Reading a minibinder interface on the bS18 alanine N-acetyltransferase, mutation by mutation

The target here is [Ribosomal protein bS18]-alanine N-acetyltransferase from Staphylococcaceae, the enzyme that acetylates the N-terminal alanine of ribosomal protein bS18. The binder is a 91-residue helical minibinder. Structures and binding changes alike are a computational model's predictions; nothing here was observed in an experiment.

Target sequence: MEKQSIVIRPMNSDDVPAVQKIEVVSFPDSPWTEETYVHELCNNHFAHYFVAEKNDVIVGYIGLWIVVDDAQITTIAVSPESRGNGYANTLMDFIIDYCKPTVRQISLEVNVNNYHAIKLYESKGFVYGGIRKDYYGAGKDAHVMWVRLDGEKY

Starting binder: SELSEEERQRRFRAQVQLLAEMSSIVMDPDASDEELEDAAEEFLEKMPELSENPEILAALAKFRKELPENPRETMKKYVVEFAKLLVSEYQ

Modelled complex:
């Protein structure tokens, strides 16, 4: 039986159709369009996007903006068929390592009801920073969470 | 305002580009005080034409008030703050 490892690499425009398929099932209320992804990849100087591949199939992705020395995760998703394999954990570890040389802190926003994601972020050292009311729609609040990468404390 | 989804996306991209232009100047260690001032004023002039977001408009007012005391550091702070507001609005 051949062993297969996950590969994380920069997202490119050819990936966008596969990314979009994961996007619409992961964020059904307000999915980003293919045009938005293409713009992020080609025209947004802040943007850094990556795909996770297994056996030449895109199984997940992560994106962030790096502005000055601060990063904000814009999106993270794993395809439904590939969940439960630790890929979100692997994508988070990759981004943290990617940011460490130049970034002071990473922030993100997460639905207050997404307890699994929040627990994952806490395991990476993210701490609670506030709530945004109705961020994901009426009655769907978001946590703001962040982590310092420069050894300082909040 | 009855903006189409396409016009909202166009304005979002314009806001991102405007922010990137200010960020480029503020991160240039050789930028003169005049270049910094011009970049801040252009951002303050144009961003309100592109955004109806109350949080962005409030941040613009604070940026303008704080800017004279320490221009470069204030601009760095607010480039980051505006980026967070833009990402938050269009996730």
């Amino acid at each position: 039986m051949e062993k297969q490892s996950i590969v994380i690499r920069p997202m490119n425009s050819d990936d966008v159709p596969a990314v979009q398929k994961i996007e619409v099932v992961s964020f059904p209320d307000s999915p980003w369009t293919e045009e938005t992804y293409v713009h992020e990849l080609c025209n947004n100087h802040f943007a850094h996007y990556f795909v996770a591949e297994k056996n030449d199939v895109i199984v997940g992705y992560i994106g962030l903006w790096i502005v000055v020395d601060d990063a904000q995760i814009t999106t993270i998703a794993v395809s439904p068929e590939s969940r439960g394999n630790g890929y979100a954990n692997t994508l988070m570890d990759f981004i943290i390592d990617y940011c460490k040389p130049t970034v002071r802190q990473i922030s993100l926003e997460v639905n207050v009801n997404n307890y699994h994601a929040i627990k994952l972020y806490e395991s990476k050292g993210f701490v609670y920073g506030g709530i945004r009311k109705d961020y994901y729609g009426a009655g769907k609040d978001a946590h703001v969470m962040w982590v310092r990468l420069d050894g300082e404390k909040y | 305002s009855e903006l189409s989804e396409e016009e909202r996306q166009r304005r979002f991209r314009a806001q991102v580009q405007l922010l990137a232009e200010m960020s480029s100047i503020v991160m240039d260690p050789d930028a003169s005080d005049e270049e910094l001032e011009d970049a801040a004023e252009e951002f303050l002039e144009k961003m309100p034409e592109l955004s109806e977001n109350p949080e962005i408009l409030a941040a613009l007012a604070k940026f303008r008030k704080e800017l004279p005391e320490n221009p470069r550091e204030t601009m760095k702070k607010y480039v980051v703050e505006f980026a967070k507001l833009l990402v938050s609005e269009y996730q």

In the model, the binder lays two helices, the first and the fourth, across a mixed surface of the target. The middle of that surface is greasy: the target's Trp65, Val67 and Val68 on a strand, with Phe46 on a loop beside them. Around it sit polar and charged target residues: Glu35, His39 and Glu40 on a helix, then Asp70, Gln72, Glu109 and Arg132. From helix 1, the binder's Phe12 and Val16 reach Trp65, while Leu19, Ala20 and Ser23 cover Phe46, and Arg13 pairs with Glu35. From helix 4, Val80, Ala83, Leu86 and Val87 cover the strand, and Ser88 and Tyr90 add hydrogen bonds near the end. Helix 3 contributes a salt bridge from Glu55 to the target's Arg132. This design is the first parent, and each mutant below is compared with the parent of the moment.

The first mutant carries F12E, R13F and L19K, all on helix 1. In the parent, Phe12 packs against the target's Trp65, Arg13 forms a salt bridge with Glu35 and lies on His39, and Leu19 covers Phe46. Following F12E, R13F and L19K, the binder–target complex shows strongly impaired binding in the prediction, so the parent stays. The model gives no trustworthy placement for the new side chains, so there are no new contacts to read. A likely factor is that two of the mutations put charge where greasy side chains met aromatic rings, but the three can't be separated.

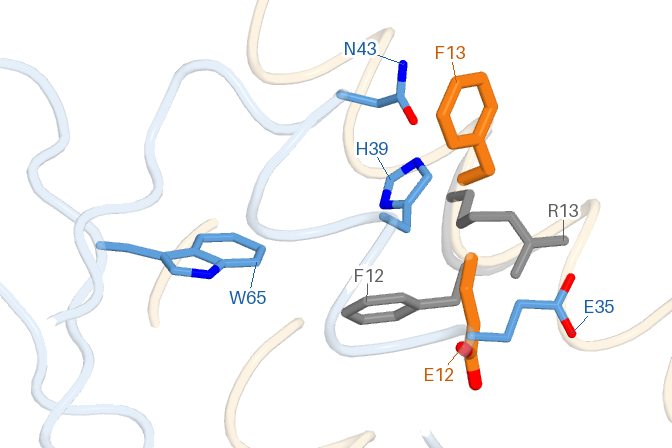
Close-up of R13F and F12E laid onto the earlier design's pose, with old side chains gray, new ones orange, and the target's Glu35, His39, Asn43 and Trp65 blue. Throughout, dashed lines are the polar contacts of just the one model drawn; the text goes by what most predictions agree on, which may be fewer bonds.

Next is A83K on helix 4. Ala83 is a small residue resting on the target's Trp65 and Val67, in the middle of the greasy strand. Record for A83K. Predicted outcome: large loss of affinity. The parent is kept. Again the mutant's interface is not modelled reliably. The probable reason is that lysine brings a long, charged chain to a spot lined by nonpolar side chains.

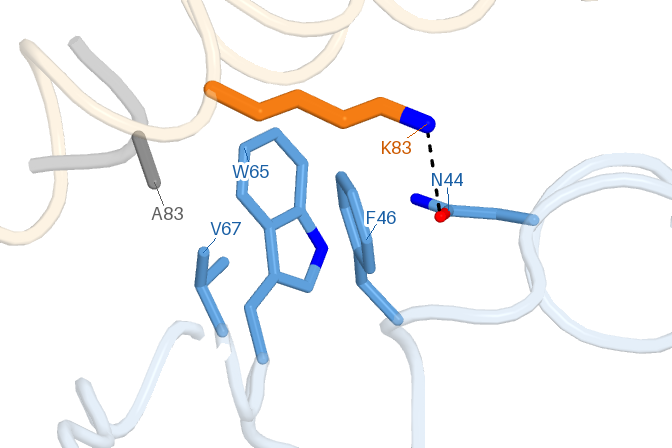
Close-up of A83K with the target's Asn44, Phe46, Trp65 and Val67.

A83M tests the same position with a side chain that is also long but uncharged. The starting point is the same: Ala83 on Trp65 and Val67. If A83M is engineered into this binder, the target is predicted to find it a practically unchanged partner, and the parent stays. Met83 keeps both contacts and adds Asp70 and Ala71 of the target. Binder residues Val79 and Tyr90 also pick up contacts, with Val67 and with Glu40 and Trp65 respectively, while Gln9 loses its hydrogen bond to Thr36. Perhaps these gains and losses offset each other. Length alone, at least, seems tolerable here.

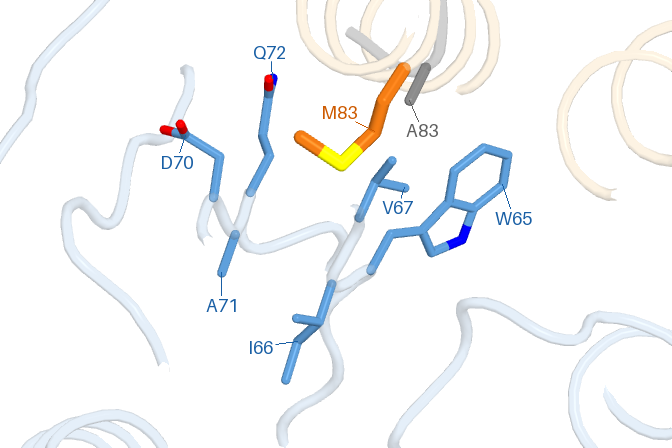
Close-up of A83M with the target's Trp65, Ile66, Val67, Asp70, Ala71 and Gln72.

The next mutant combines V16A and S23A on helix 1 with V87H on helix 4. Val16 packs on the target's Asn44 and Trp65, Ser23 on Phe46, and Val87 on Trp65, Gln72 and Thr74. Following V16A, S23A and V87H, the complex is predicted to show severely impaired binding, and the parent carries on. There is no dependable model of the new contacts. Less greasy bulk at 16 and a more polar ring at 87 could both hurt against Trp65, though the trio doesn't say which mutation matters most.

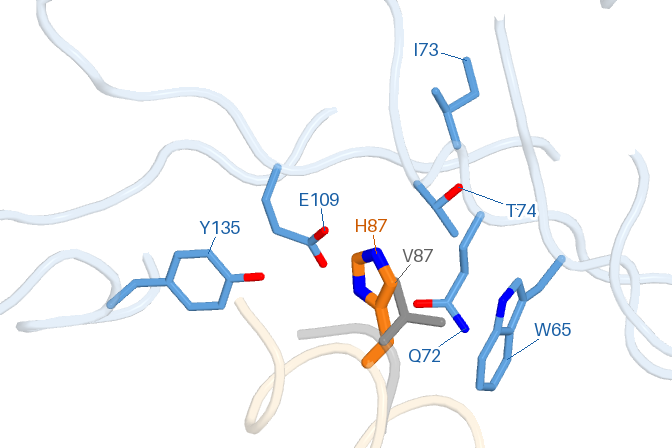
Close-up of V87H with the target's Trp65, Gln72, Ile73, Thr74, Glu109 and Tyr135.

V87I makes a gentler change at one of those positions. Val87 sits on Trp65, Gln72 and Thr74 of the target. Record for V87I. Predicted outcome: essentially no change in affinity. The parent stays. Ile87 touches the same three residues, which fits a swap of one branched, greasy side chain for a slightly larger one.

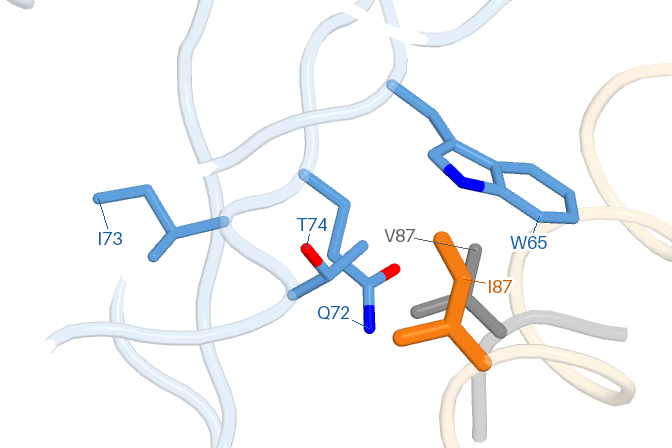
Close-up of V87I with the target's Trp65, Gln72, Ile73 and Thr74.

K84I moves one turn back along helix 4, to the edge of the greasy patch. Lys84 lies along the target's Gln72. If K84I is engineered into this binder, the target is expected to find it a looser partner, so the mutation is dropped. Ile84 still packs on Gln72, but the binder's Gln91 loses its hydrogen bond to the backbone of Thr74. Isoleucine also has nothing polar to offer this more polar edge, which may be part of the cost.

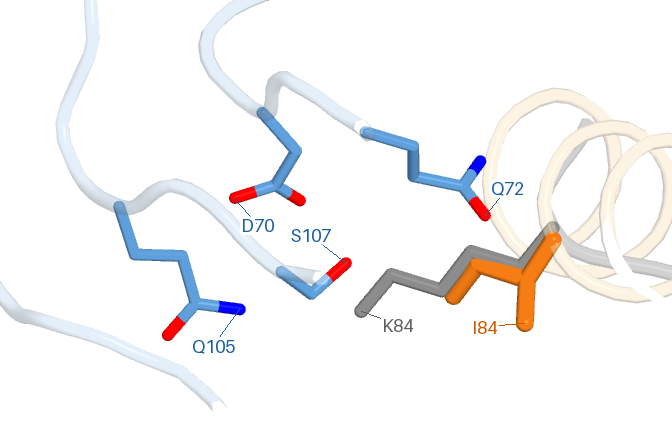
Close-up of K84I with the target's Asp70, Gln72, Gln105 and Ser107.

S23T returns to helix 1, where Ser23 packs on the target's Phe46. Following S23T, the binder–target complex shows improved binding in the prediction, and this mutant becomes the new parent. Thr23 stays on Phe46, and its extra methyl group plausibly suits an aromatic neighbor. Farther away, the binder's Tyr90 now forms a hydrogen bond with the target's Glu40 and packs on Glu40 and Trp65. The contacts don't explain how a change at 23 would bring that about.

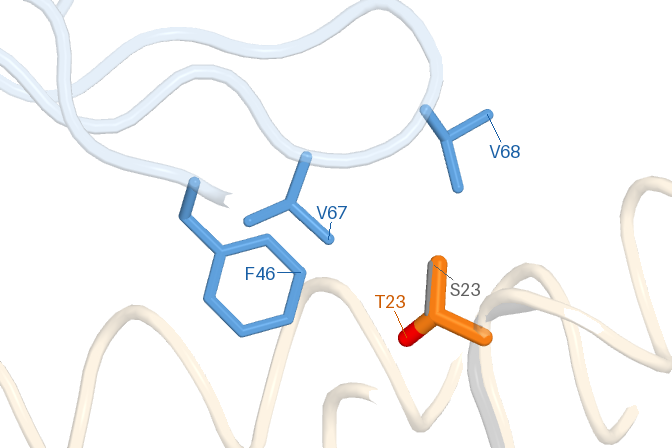
Close-up of S23T with the target's Phe46, Val67 and Val68.

The next mutant, built on the S23T parent, carries R13H, S88D and Y90N. Arg13 has its salt bridge to Glu35 and packs on His39. Ser88 hydrogen-bonds to Glu109, makes a backbone hydrogen bond to Tyr135 and packs on it. Tyr90 packs on Trp32, Thr36, Glu40 and Trp65, with a hydrogen bond to Glu40. Record for R13H, S88D and Y90N. Predicted outcome: no clear change in affinity. The parent stays. His13 stacks up contacts with His39 only, including a hydrogen bond. Asp88 gains a salt bridge to Arg132 and a hydrogen bond to Tyr135, but lies near the like-charged Glu109. Asn90 keeps only Trp32, through packing and a backbone hydrogen bond. Gains and losses may cancel, and the individual shares are unknown.

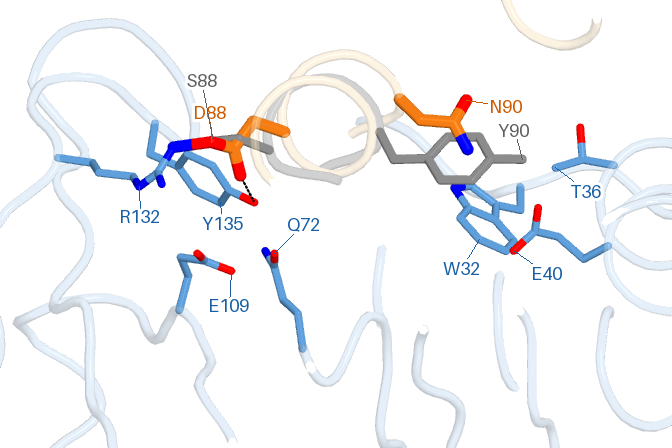
Close-up of S88D and Y90N with the target's Trp32, Thr36, Glu40, Gln72, Glu109, Arg132 and Tyr135.

R13W changes position 13 alone. Arg13 still holds Glu35 by a salt bridge and lies on His39. If R13W is engineered into this binder, the target is predicted to find it a much tighter partner, and the mutant becomes the parent. Trp13 gives up the salt bridge but packs on both Glu35 and His39, and Tyr90 gains a backbone hydrogen bond to the target's Trp32. The likely reason is that a broad aromatic surface against His39 is worth more than the lost charge pair.

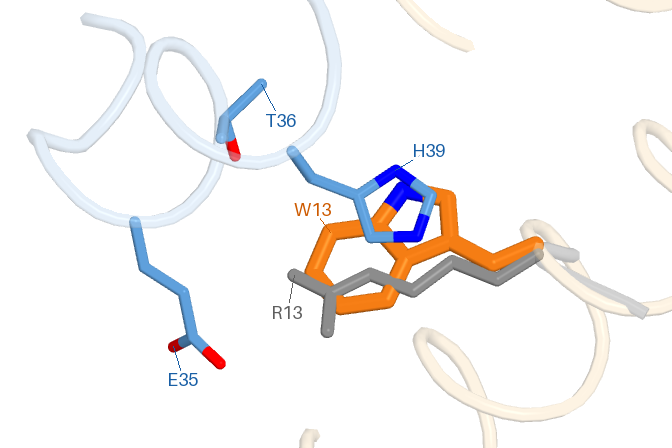
Close-up of R13W with the target's Glu35, Thr36 and His39.

V16I comes next. In this parent, Val16 packs on the target's Phe46 and Trp65. Following V16I, the complex shows badly impaired binding by the model's estimate, and the parent is kept. Ile16 holds Trp65 but trades Phe46 for Asn44. Trp13 shifts from Glu35 toward Glu40 and Asn44, Ala20 reaches His45, and Tyr90 loses its backbone hydrogen bond to Trp32. The extra bulk may simply not fit, disturbing its neighbors.

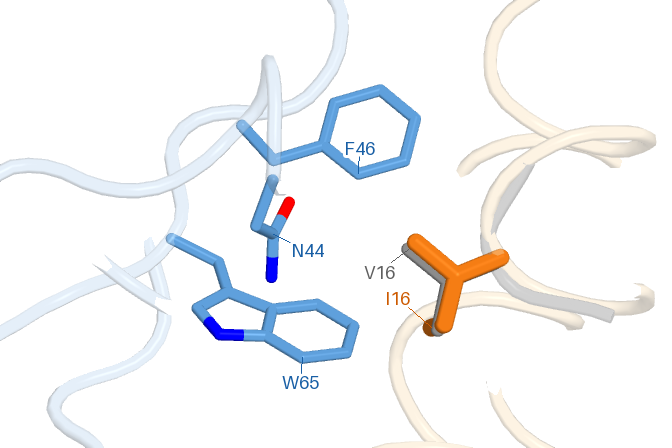
Close-up of V16I with the target's Asn44, Phe46 and Trp65.

Y90F removes a single hydroxyl group. Tyr90 packs on the target's Trp32, Thr36, Glu40 and Trp65, hydrogen-bonds to Glu40, and makes a backbone hydrogen bond to Trp32. Record for Y90F. Predicted outcome: loss of affinity. The parent stays. Phe90 still packs on Trp32, Thr36 and Glu40, but both hydrogen bonds and the Trp65 contact are gone. Trp13 moves from Glu35 to Glu40, and Ala83 also leaves Trp65. Phenylalanine cannot replace the hydroxyl's bond to Glu40, which probably accounts for some of the loss.

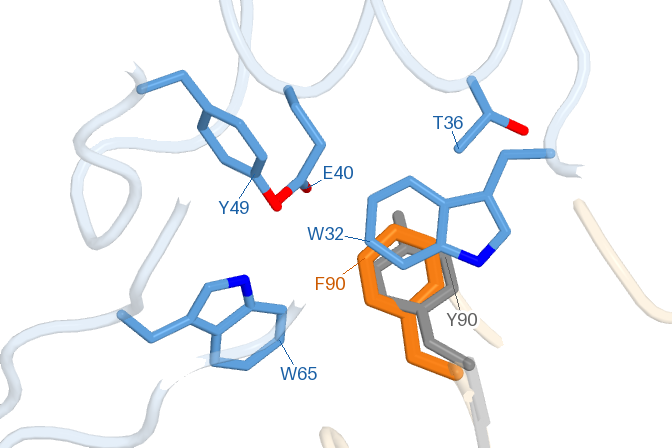
Close-up of Y90F with the target's Trp32, Thr36, Glu40, Tyr49 and Trp65.

S88A trims a polar group near the end of helix 4, where Ser88 hydrogen-bonds to the target's Glu109 and packs on Tyr135. If S88A is engineered into this binder, the target is predicted to find it much the same partner, so the parent stays. Ala88 makes only marginal contact with Arg132 and Tyr135. The serine's hydrogen bond therefore seems to contribute little.

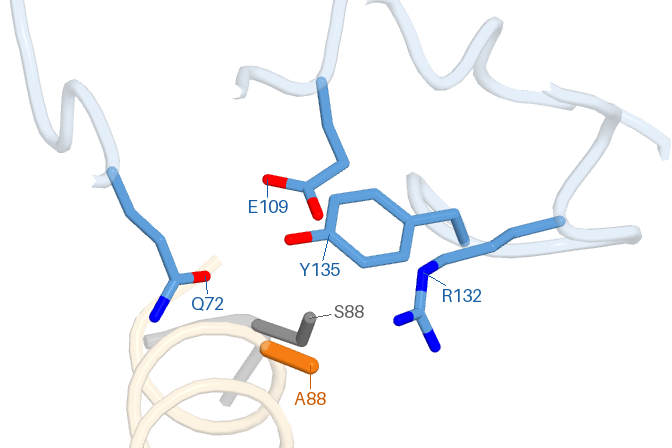
Close-up of S88A with the target's Gln72, Glu109, Arg132 and Tyr135.

The next mutant combines K84H, V87I and Y90M, all on helix 4. Lys84 now has a salt bridge with the target's Asp70 and packs on Gln72. Val87 sits on Trp65, Gln72 and Thr74, and Tyr90 has the contacts described for Y90F. Following K84H, V87I and Y90M, the complex shows improved binding in the prediction, and the triple mutant becomes the parent. His84 hydrogen-bonds to both Asp70 and Gln72, and Ile87 keeps the valine's contacts. Met90 loses the hydrogen bond to Glu40 but still packs on Trp32, Glu40 and Trp65, with the backbone bond to Trp32 intact. Trp13 swaps Glu35 for Glu40. The polar pairing at 84 is a plausible contributor, but no mutant isolates it.

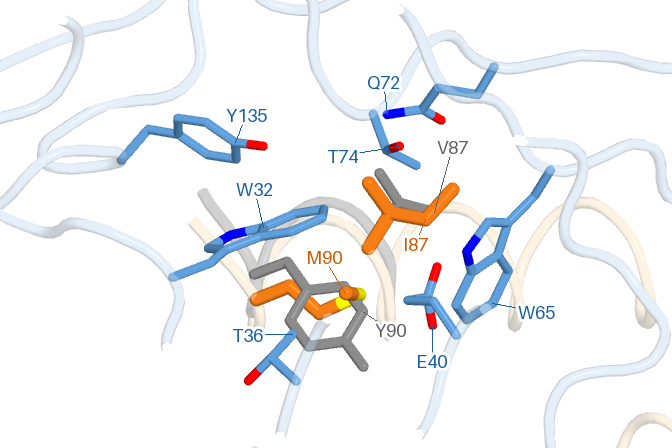
Close-up of Y90M and V87I with the target's Trp32, Thr36, Glu40, Trp65, Gln72, Thr74 and Tyr135.

S88A is tried again in this new setting, where Ser88 hydrogen-bonds to the target's Arg132 instead of Glu109 and still packs on Tyr135. Record for S88A. Predicted outcome: no real change in affinity. The parent stays. Ala88 retains the Tyr135 contact and loses the hydrogen bond, which again looks dispensable.

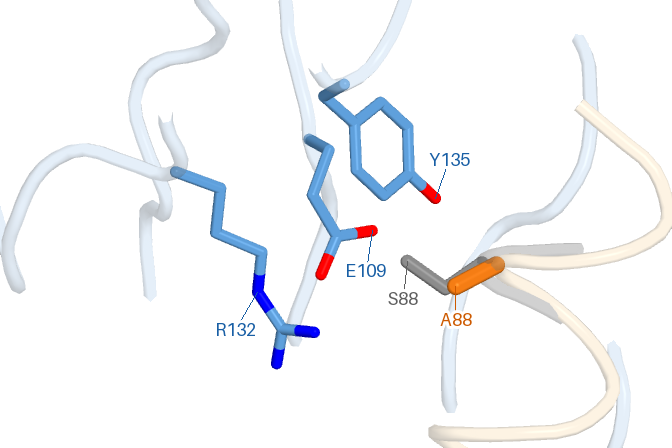
Close-up of S88A in the later parent with the target's Glu109, Arg132 and Tyr135.

H84E swaps the new histidine, with its hydrogen bonds to the target's Asp70 and Gln72, for an acid. If H84E is engineered into this binder, the target is predicted to find it a far looser partner, and the parent is kept. Glu84 forms a salt bridge with Arg132 but loses Asp70 and Gln72. A negative side chain is probably a poor match for a site beside the negative Asp70, and the new salt bridge doesn't make up for it.

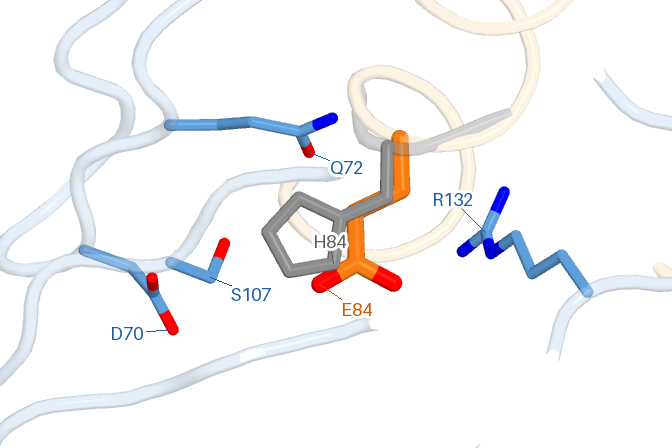
Close-up of H84E with the target's Asp70, Gln72, Ser107 and Arg132.

A83M also gets a second look, with Ala83 still resting on the target's Trp65 and Val67. Following A83M, the complex shows more or less unchanged binding in the prediction, so the parent stands. Met83 again adds Asp70 and Ala71, but Val80 loses Val67 and His84 loses its hydrogen bond to Asp70. As before, new contacts for one residue come with losses for others.

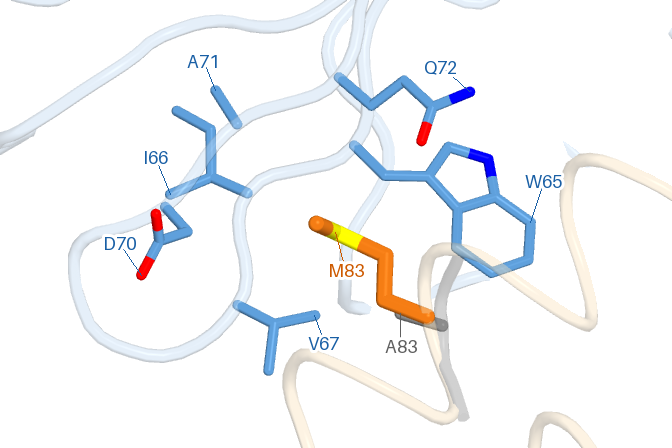
Close-up of A83M in the later parent with the target's Trp65, Ile66, Val67, Asp70, Ala71 and Gln72.

That leaves the K84H, V87I and Y90M mutant as the best overall. It also carries S23T and R13W, and its predicted binding is far better than the starting design's.

Final binder: SELSEEERQRRFWAQVQLLAEMTSIVMDPDASDEELEDAAEEFLEKMPELSENPEILAALAKFRKELPENPRETMKKYVVEFAHLLISEMQ

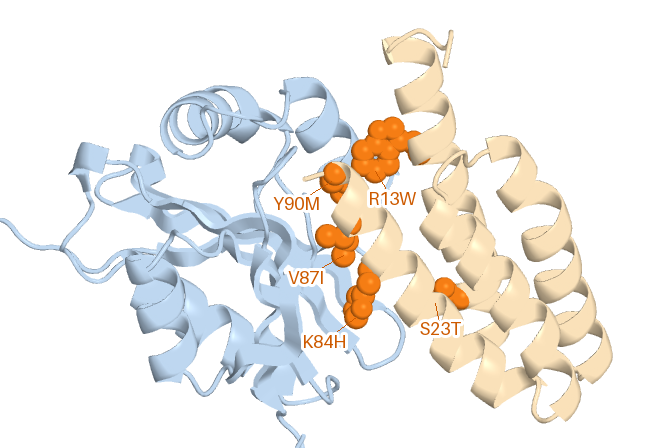
The whole final complex, with the target pale blue, the binder pale orange, and the side chains that differ from the start shown as orange spheres.

So what does this target want from a binder? The predictions favor a greasy core with a polar rim. On helix 1, position 13 favors a broad aromatic: tryptophan over His39 gives the largest gain from a single mutation. Position 16 favors valine, since isoleucine alone is much worse, and alanine appears only in a failed trio. Position 23 favors threonine over serine against Phe46. Phe12 and Leu19 are best left greasy, though the evidence is one combined mutant.

On helix 4, position 83 should stay uncharged: alanine and methionine score alike, and lysine is much worse. Position 87 suits valine or isoleucine against Trp65, with histidine doubtful because it was tested only in company. Position 84 wants a polar side chain that can pair with Asp70 and Gln72, such as lysine or histidine, and neither a greasy one nor an acid. Position 88 is forgiving, as losing its hydrogen bond costs little. Position 90 is less settled: tyrosine beats phenylalanine, yet methionine does well alongside two other mutations. Above all, the predictions favor avoiding charge over Trp65 and Val67, added bulk at 16, and negative charge beside Asp70.